A binder for this bacterial glutaredoxin faces a chemically mixed site, where the redox-active cysteine motif lies among aromatic, aliphatic and charged side chains. Covering the nonpolar groups is favorable, but any polar group stripped of its water needs a new partner.

Target sequence: MTTITIYTTSYCPYCVRAKQLLDNKQVAYQEIDVSDRSLRSKMTELTGGTTVPQIVINGQATGGCDELYALERAGELDKLLS

Starting nanobody: QWQLVESGGGLVQAGGSLRLSCTASGFTLEDKDNGWYRQTAGNEREWVAFIFPDGDTFYADSVKGRFTISRDNAKNTVYLQMNSLKPEDTAVYYCAASEDDSWNASWGQGTPVTVSS

Backbone model:
Amino acid sequence: MTTITIYTTSYCPYCVRAKQLLDNKQVAYQEIDVSDRSLRSKMTELTGGTTVPQIVINGQATGGCDELYALERAGELDKLLS
Amino acid sequence: QWQLVESGGGLVQAGGSLRLSCTASGFTLEDKDNGWYRQTAGNEREWVAFIFPDGDTFYADSVKGRFTISRDNAKNTVYLQMNSLKPEDTAVYYCAASEDDSWNASWGQGTPVTVSS
Repeated sequence: MTTITIYTTSYCPYCVRAKQLLDNKQVAYQEIDVSDRSLRSKMTELTGGTTVPQIVINGQATGGCDELYALERAGELDKLLS
Repeated sequence: QWQLVESGGGLVQAGGSLRLSCTASGFTLEDKDNGWYRQTAGNEREWVAFIFPDGDTFYADSVKGRFTISRDNAKNTVYLQMNSLKPEDTAVYYCAASEDDSWNASWGQGTPVTVSS
């Protein structure tokens, strides 16, 4: 079973862009709203990223929206999601 | 310092059209993420459409095929063309702009749209 977590805020266009790609893949994901600063610090600790979105697949931080789309363009995203 | 001013809202019959405009001052829209959001009473704001600096556009499923977002960089203005309006499109429409990885967005004051049956 593939575990997907996406860290987001309420007013994040790239978060919506990233979620649209995941929705198109018909995969389930957990969304964590990091508008609270303490949650942002946890996100950075877990992912190494200071911006949203951050996407974690099977415990592996994969980066943000641009990185997710780059995986898709390279044909690698389906392998990670399986 | 960043200011966004929406206009073009109003009362319209179902099936009608409106064009919303959002003009920025204090910054250039071309290199920002621009979007339209809407809010009905008692609900959270929901996204409607955005246009990215590279020109890509995204639409909520509820408005695809009916709404078109566009940007006129010479006028520093983003538009939302709303066609085939339905009563469920009734809301206050907000323009927003942000840098692509910013925790902040600048918001307009909103322009109300009422679609009557």

All structures and outcomes here are computed rather than measured, so every statement about binding is a prediction from a modelled interface. Numbering is sequential along each chain rather than by an antibody scheme, and all edits are to the binder.

## Mutant 1

Would you expect S98V/W103Y, both in CDR3, to destabilise the starting design's complex with the target?

Prediction: No, stability likely stays about the same. The edits replace a hydroxyl side chain with a branched hydrocarbon and an indole with a phenol. Neither design can be placed reliably on the target, so there are no contacts to compare. The starting design is kept.

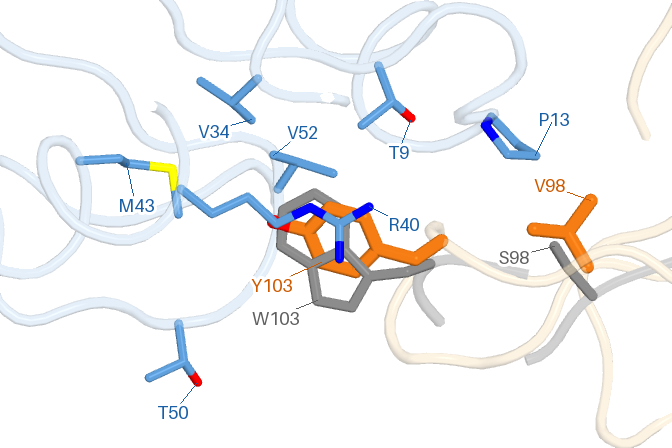
S98V/W103Y near target T9, P13, V34 and V52, with old side chains in gray, new ones in orange and target residues in blue. The close-ups each come from a single predicted structure, whose polar contacts are dashed; a bond that most other predictions lack is treated as absent in the text.

## Mutant 2

Does F58L/E99G, spanning CDR2 and CDR3, disrupt association with the target?

Prediction: No, association is promoted, and a defined pose emerges. L58 rests against V16 and R17 on a target helix, while G99 has no lasting contact. Leucine may fit the valine and the arginine's hydrocarbon stem better than a rigid ring, or glycine may let CDR3 rearrange. Their effects cannot be separated, and both edits carry forward.

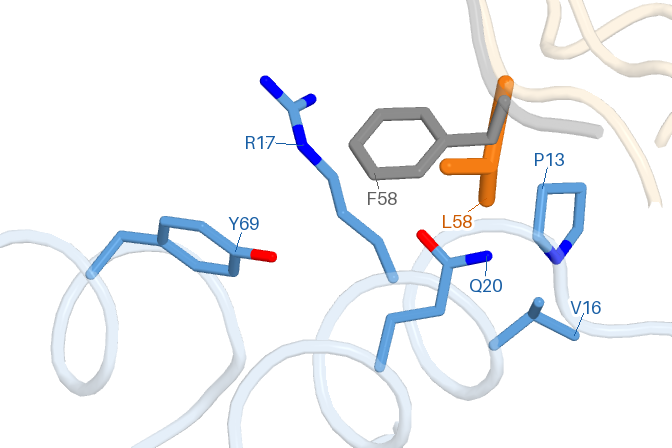
F58L beside target V16, R17 and Q20.

## Mutant 3

Does F50K/F52V, in CDR2, make the binder stickier than the best design so far?

Prediction: No, far less sticky. Before the edits, F50 covers target P13 and V16, and F52 lies against target P13, Y14 and R17. Afterwards no reliable pose remains. Trading two rings for a charge and a short branch probably dismantles a nonpolar patch. Neither edit is kept.

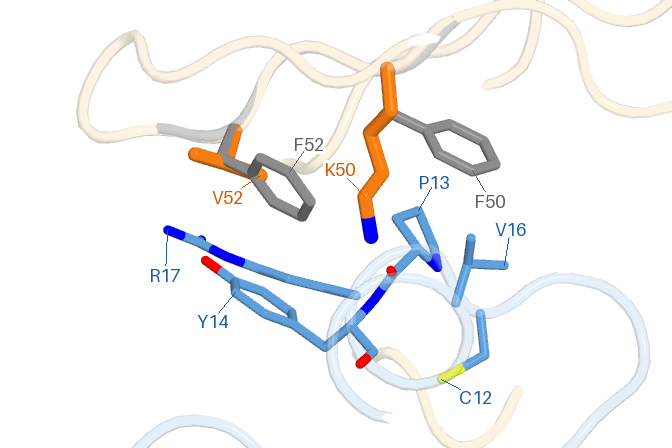
F50K/F52V laid onto the earlier design's pose, with target P13, Y14, V16 and R17.

## Mutant 4

Could N104E/A105P, in CDR3, cost the binder some of its grip?

Prediction: No, the grip tightens. N104 only grazes target R37, and E104 finds no steady partner. P105 sits against target Y11 as alanine did, and the binder's framework R45 now joins it there. Proline may stiffen the loop in a helpful shape, though neither edit is tested alone. Both carry forward.

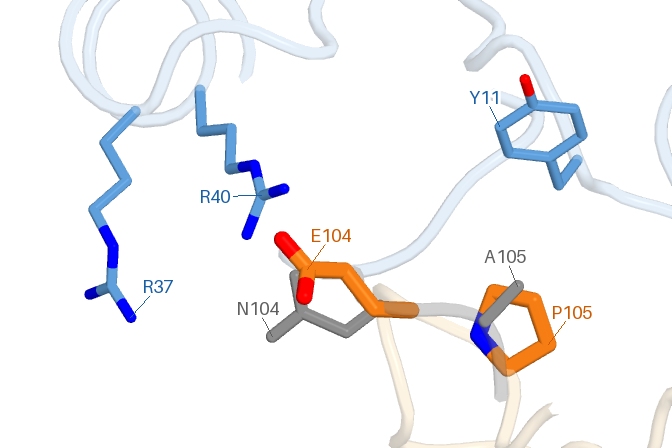
N104E/A105P with target Y11, R37 and R40.

## Mutant 5

Is binding lost with S98M, in CDR3?

Prediction: Yes, binding declines. Serine just brushes target P13, whereas methionine reaches target Y11 and C12. Binder Y37 gains a hydrogen bond to the backbone of target Y11, but binder R45 loses its contact with that residue. The longer side chain may crowd this region, so new contacts need not mean a better fit. S98 stays.

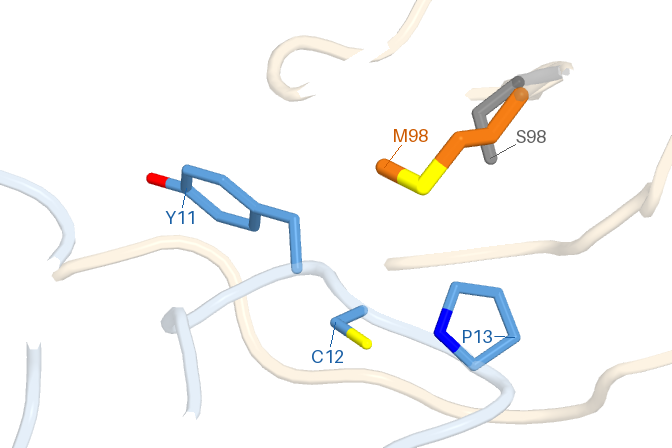
S98M beside target Y11, C12 and P13.

## Mutant 6

Is the CDR3 mutant D100K/W103F predicted to be the better binder here?

Prediction: No, it is comparable. W103 nestles among target T9, V34, R40, M43 and V52, and the smaller phenylalanine retains T9, R40 and V52. D100 skims target T51, while K100 makes no persistent contact. A smaller ring seems adequate, but neither edit is adopted.

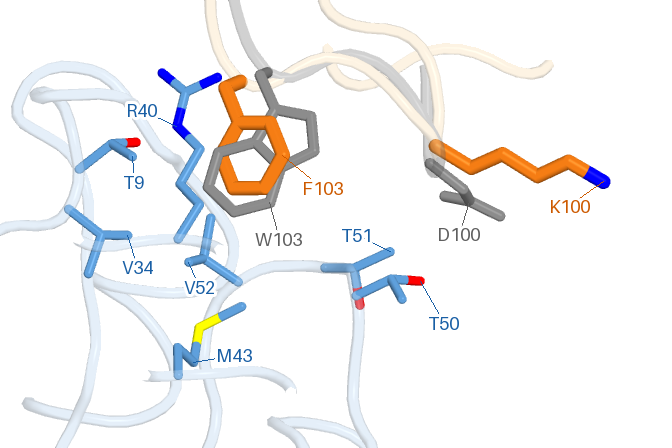
D100K/W103F with target T9, R40, T51 and V52.

## Mutant 7

Would you expect T28A/W103F to destabilise the complex?

Prediction: No, its stability is likely much the same. Position 28, in CDR1, has no steady contact with either side chain. F103 meets target T9, R40, T51 and V52 but leaves V34 and M43, apparently preserving enough of tryptophan's packing. The best design so far is unchanged.

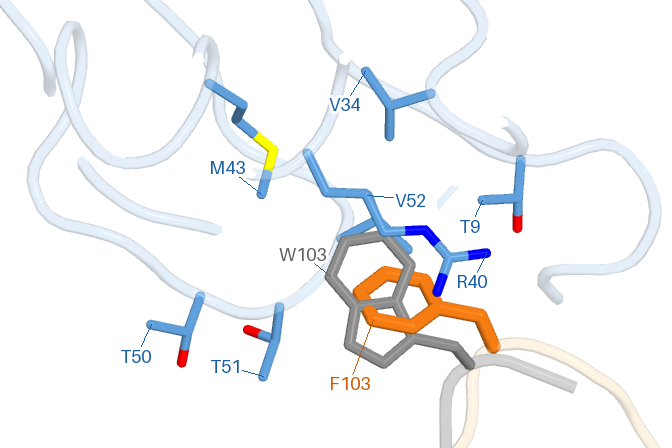
W103F among target T9, V34, R40, M43 and V52.

## Mutant 8

Does F52Q/D56Y, in CDR2, disrupt the binder's association with the target?

Prediction: Yes, association is severely disrupted, and no dependable pose survives. Polar glutamine replaces the ring that covered target P13, Y14 and R17, while tyrosine cannot reproduce the salt bridge from D56 to target R17. Either loss could be responsible, or both. The edits are dropped.

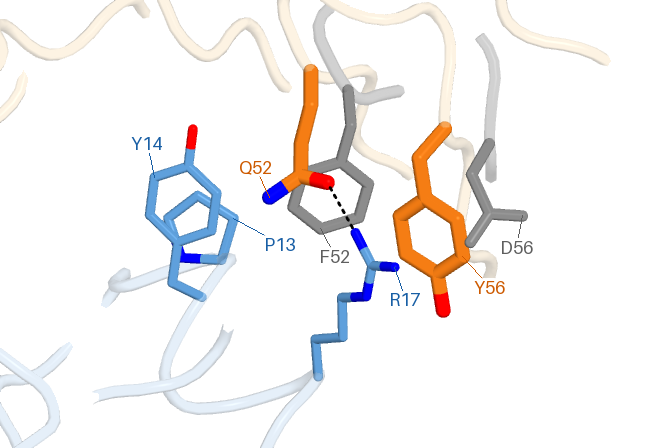
F52Q/D56Y with target P13, Y14 and R17.

## Mutant 9

Does D33A, in CDR1, make this binder stickier?

Prediction: Yes, stickier. Alanine keeps aspartate's contacts with target P13 and Y14 while giving up a hydrogen bond to Y14. Binder S98 now settles against target P13, and binder Y37 hydrogen-bonds to the backbone of target Y11. Burying a carboxylate against these rings plausibly costs more than its hydrogen bond repays. D33A carries forward.

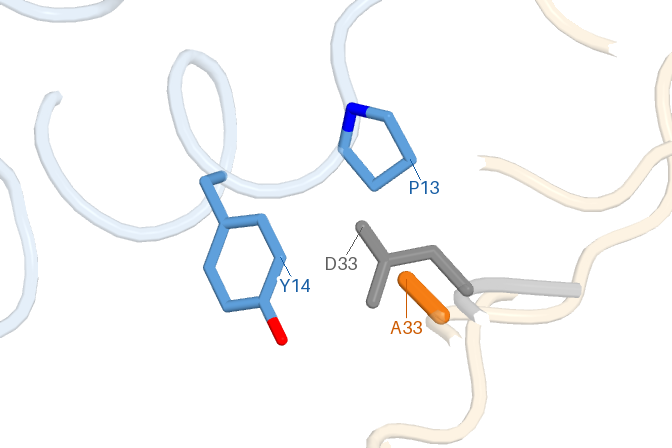
D33A against target P13 and Y14.

## Mutant 10

Could F52V/S98V loosen the binder's grip?

Prediction: Yes, the grip loosens greatly. In CDR2, V52 reaches only target Y14, losing phenylalanine's hold on P13 and R17. In CDR3, V98 contacts target P13 as serine did. The contacts point toward the missing ring, although S98V may contribute. Both edits are discarded.

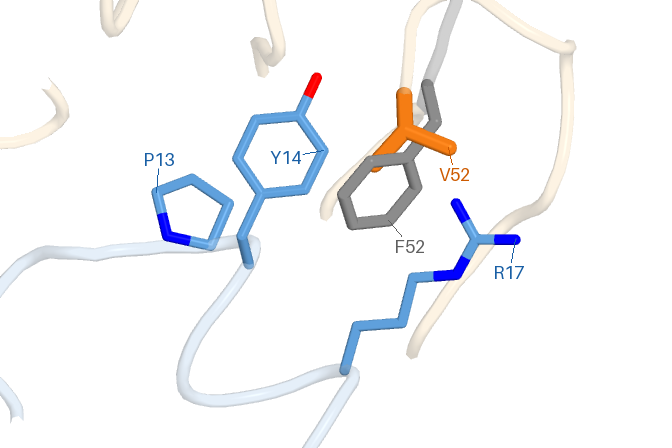
F52V beside target P13, Y14 and R17.

## Mutant 11

Is binding lost with S98W/W103K, in CDR3?

Prediction: Yes, binding weakens. W98 touches target Y11 as well as P13, but binder P105 loses its contact with Y11. K103 holds none of tryptophan's partners, perhaps because a positive charge suits neither the nonpolar residues there nor target R40. Crowding at binder position 98 could also matter. Neither edit is kept.

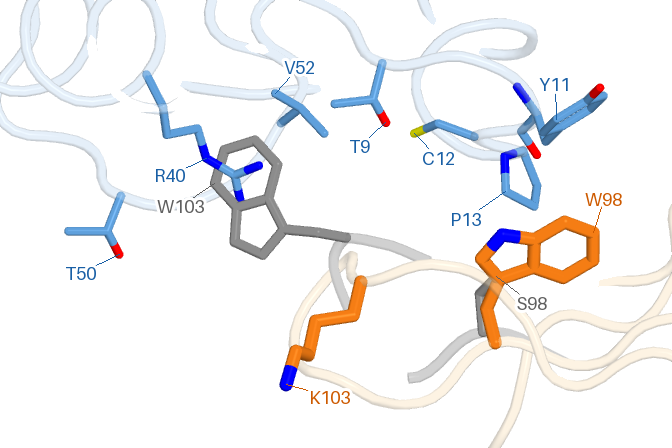
S98W/W103K with target Y11, P13, R40 and V52.

## Mutant 12

Is W103F alone predicted to improve on the best design so far?

Prediction: No, the two are comparable. This time phenylalanine keeps all of tryptophan's partners, adds target T50 and T51, and makes a backbone hydrogen bond to target T9. These additions bring no clear gain, suggesting that either aromatic fills this CDR3 position adequately. W103 stays.

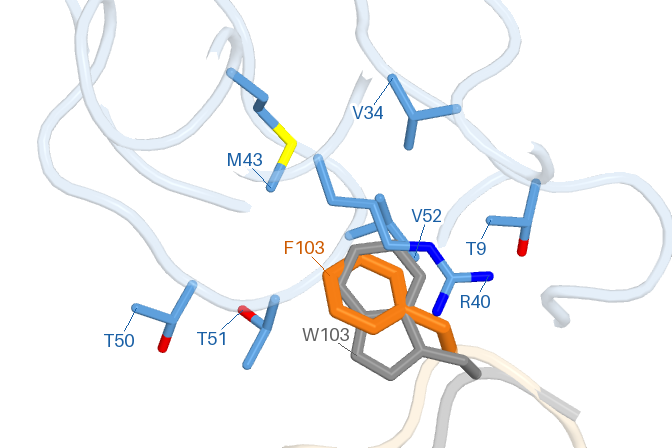
W103F among target T9, V34, R40, M43, T50, T51 and V52.

## Mutant 13

Would you expect A33V/D101G, in CDR1 and CDR3, to destabilise the complex?

Prediction: No, stability likely holds about level. Valine meets target P13 and Y14 as alanine does, consistent with room for a small nonpolar group. D101 lightly touches target R40 and T51, glycine brushes only T51, and binder W103 picks up target T50. The edits are not retained.

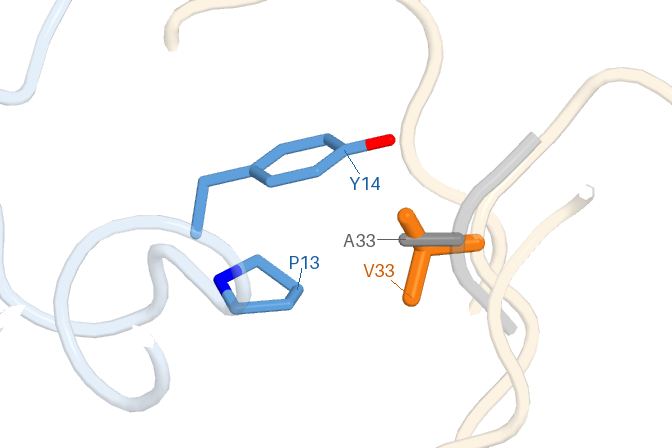
A33V against target P13 and Y14.

## Mutant 14

Does F50V, in CDR2, disrupt association?

Prediction: Yes, association is weakened. Phenylalanine spans target P13 and V16, whereas valine reaches only P13. This single edit suggests that being hydrophobic is not enough here, and that the side chain also needs reach. F50 stays.

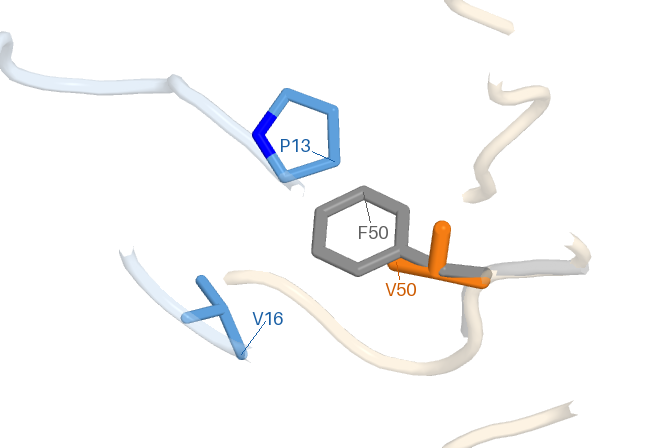
F50V beside target P13 and V16.

## Mutant 15

Does F50Y/D54Y, in CDR2, make the binder stickier?

Prediction: No, about equally sticky. Y50 preserves the ring's contacts with target P13 and V16. Y54 gives up aspartate's salt bridge to target R17 without finding another partner, and binder Y37 loses its hydrogen bond to target Y11. Those polar links may be dispensable, unless Y50 offsets their loss. Neither edit carries forward.

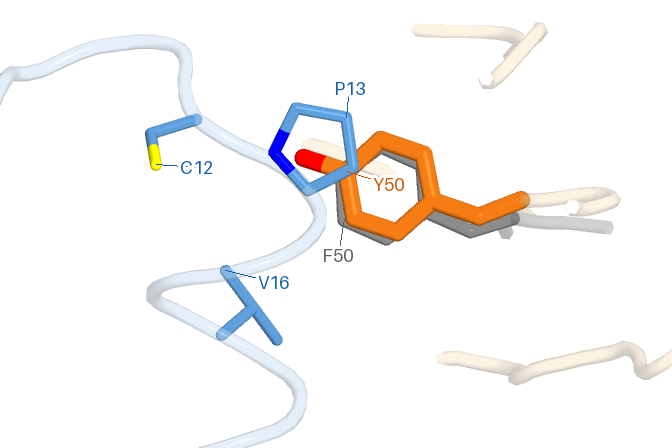
F50Y with target C12, P13 and V16.

## Mutant 16

Could D100K alone cost the binder some of its grip?

Prediction: No, the grip grows firmer. Where aspartate only skims target T51, lysine extends from CDR3 along target Y14 and forms a salt bridge with target D66. Its hydrocarbon stem and charged tip appear to suit that pair. The edit makes no such contacts in mutant 6, which has D33 and F103, so its value probably depends on the surrounding binder residues. D100K is kept.

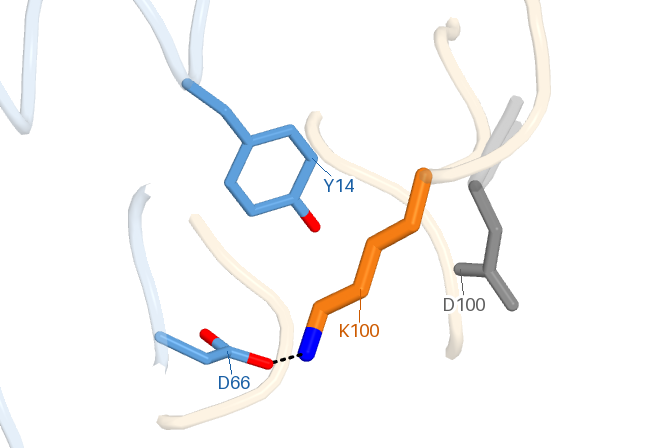
D100K with target Y14 and D66.

## The resulting design

The best design overall is mutant 16, which carries D33A/F58L/E99G/D100K/N104E/A105P. It is predicted to bind far better than the start, with moderate confidence in the modelled interface.

Final sequence: QWQLVESGGGLVQAGGSLRLSCTASGFTLEDKANGWYRQTAGNEREWVAFIFPDGDTLYADSVKGRFTISRDNAKNTVYLQMNSLKPEDTAVYYCAASGKDSWEPSWGQGTPVTVSS

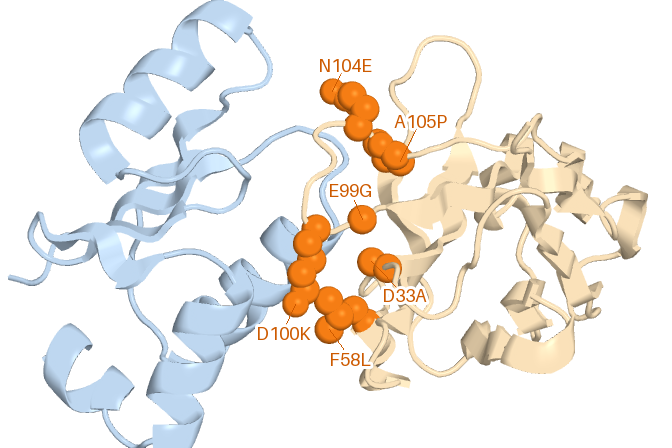
The whole final complex, with the target in pale blue, the binder in pale orange and side chains that differ from the start as orange spheres.

## What does this target want from a binder?

The predictions favor nonpolar cover over target P13, Y14 and V16. On the binder, that means phenylalanine or tyrosine at 50, phenylalanine at 52, and alanine or valine at 33, with L58 and framework W47 alongside. Tryptophan or phenylalanine at binder position 103 covers a second patch around target T9, R40 and V52, while binder Y37, R45, P105 and W107 gather around target Y11.

Complementary charges complete the modelled interface. Binder K100 pairs with target D66, and binder D54 and D56 pair with target R17, although D54 appears replaceable.

The predictions disfavor aspartate at binder position 33, replacing the rings at 50 or 52 with short or polar non-aromatic side chains, and bulk in place of serine at 98. Lysine at 103 also looks unsuitable, though the evidence there and at 52 comes only from paired edits.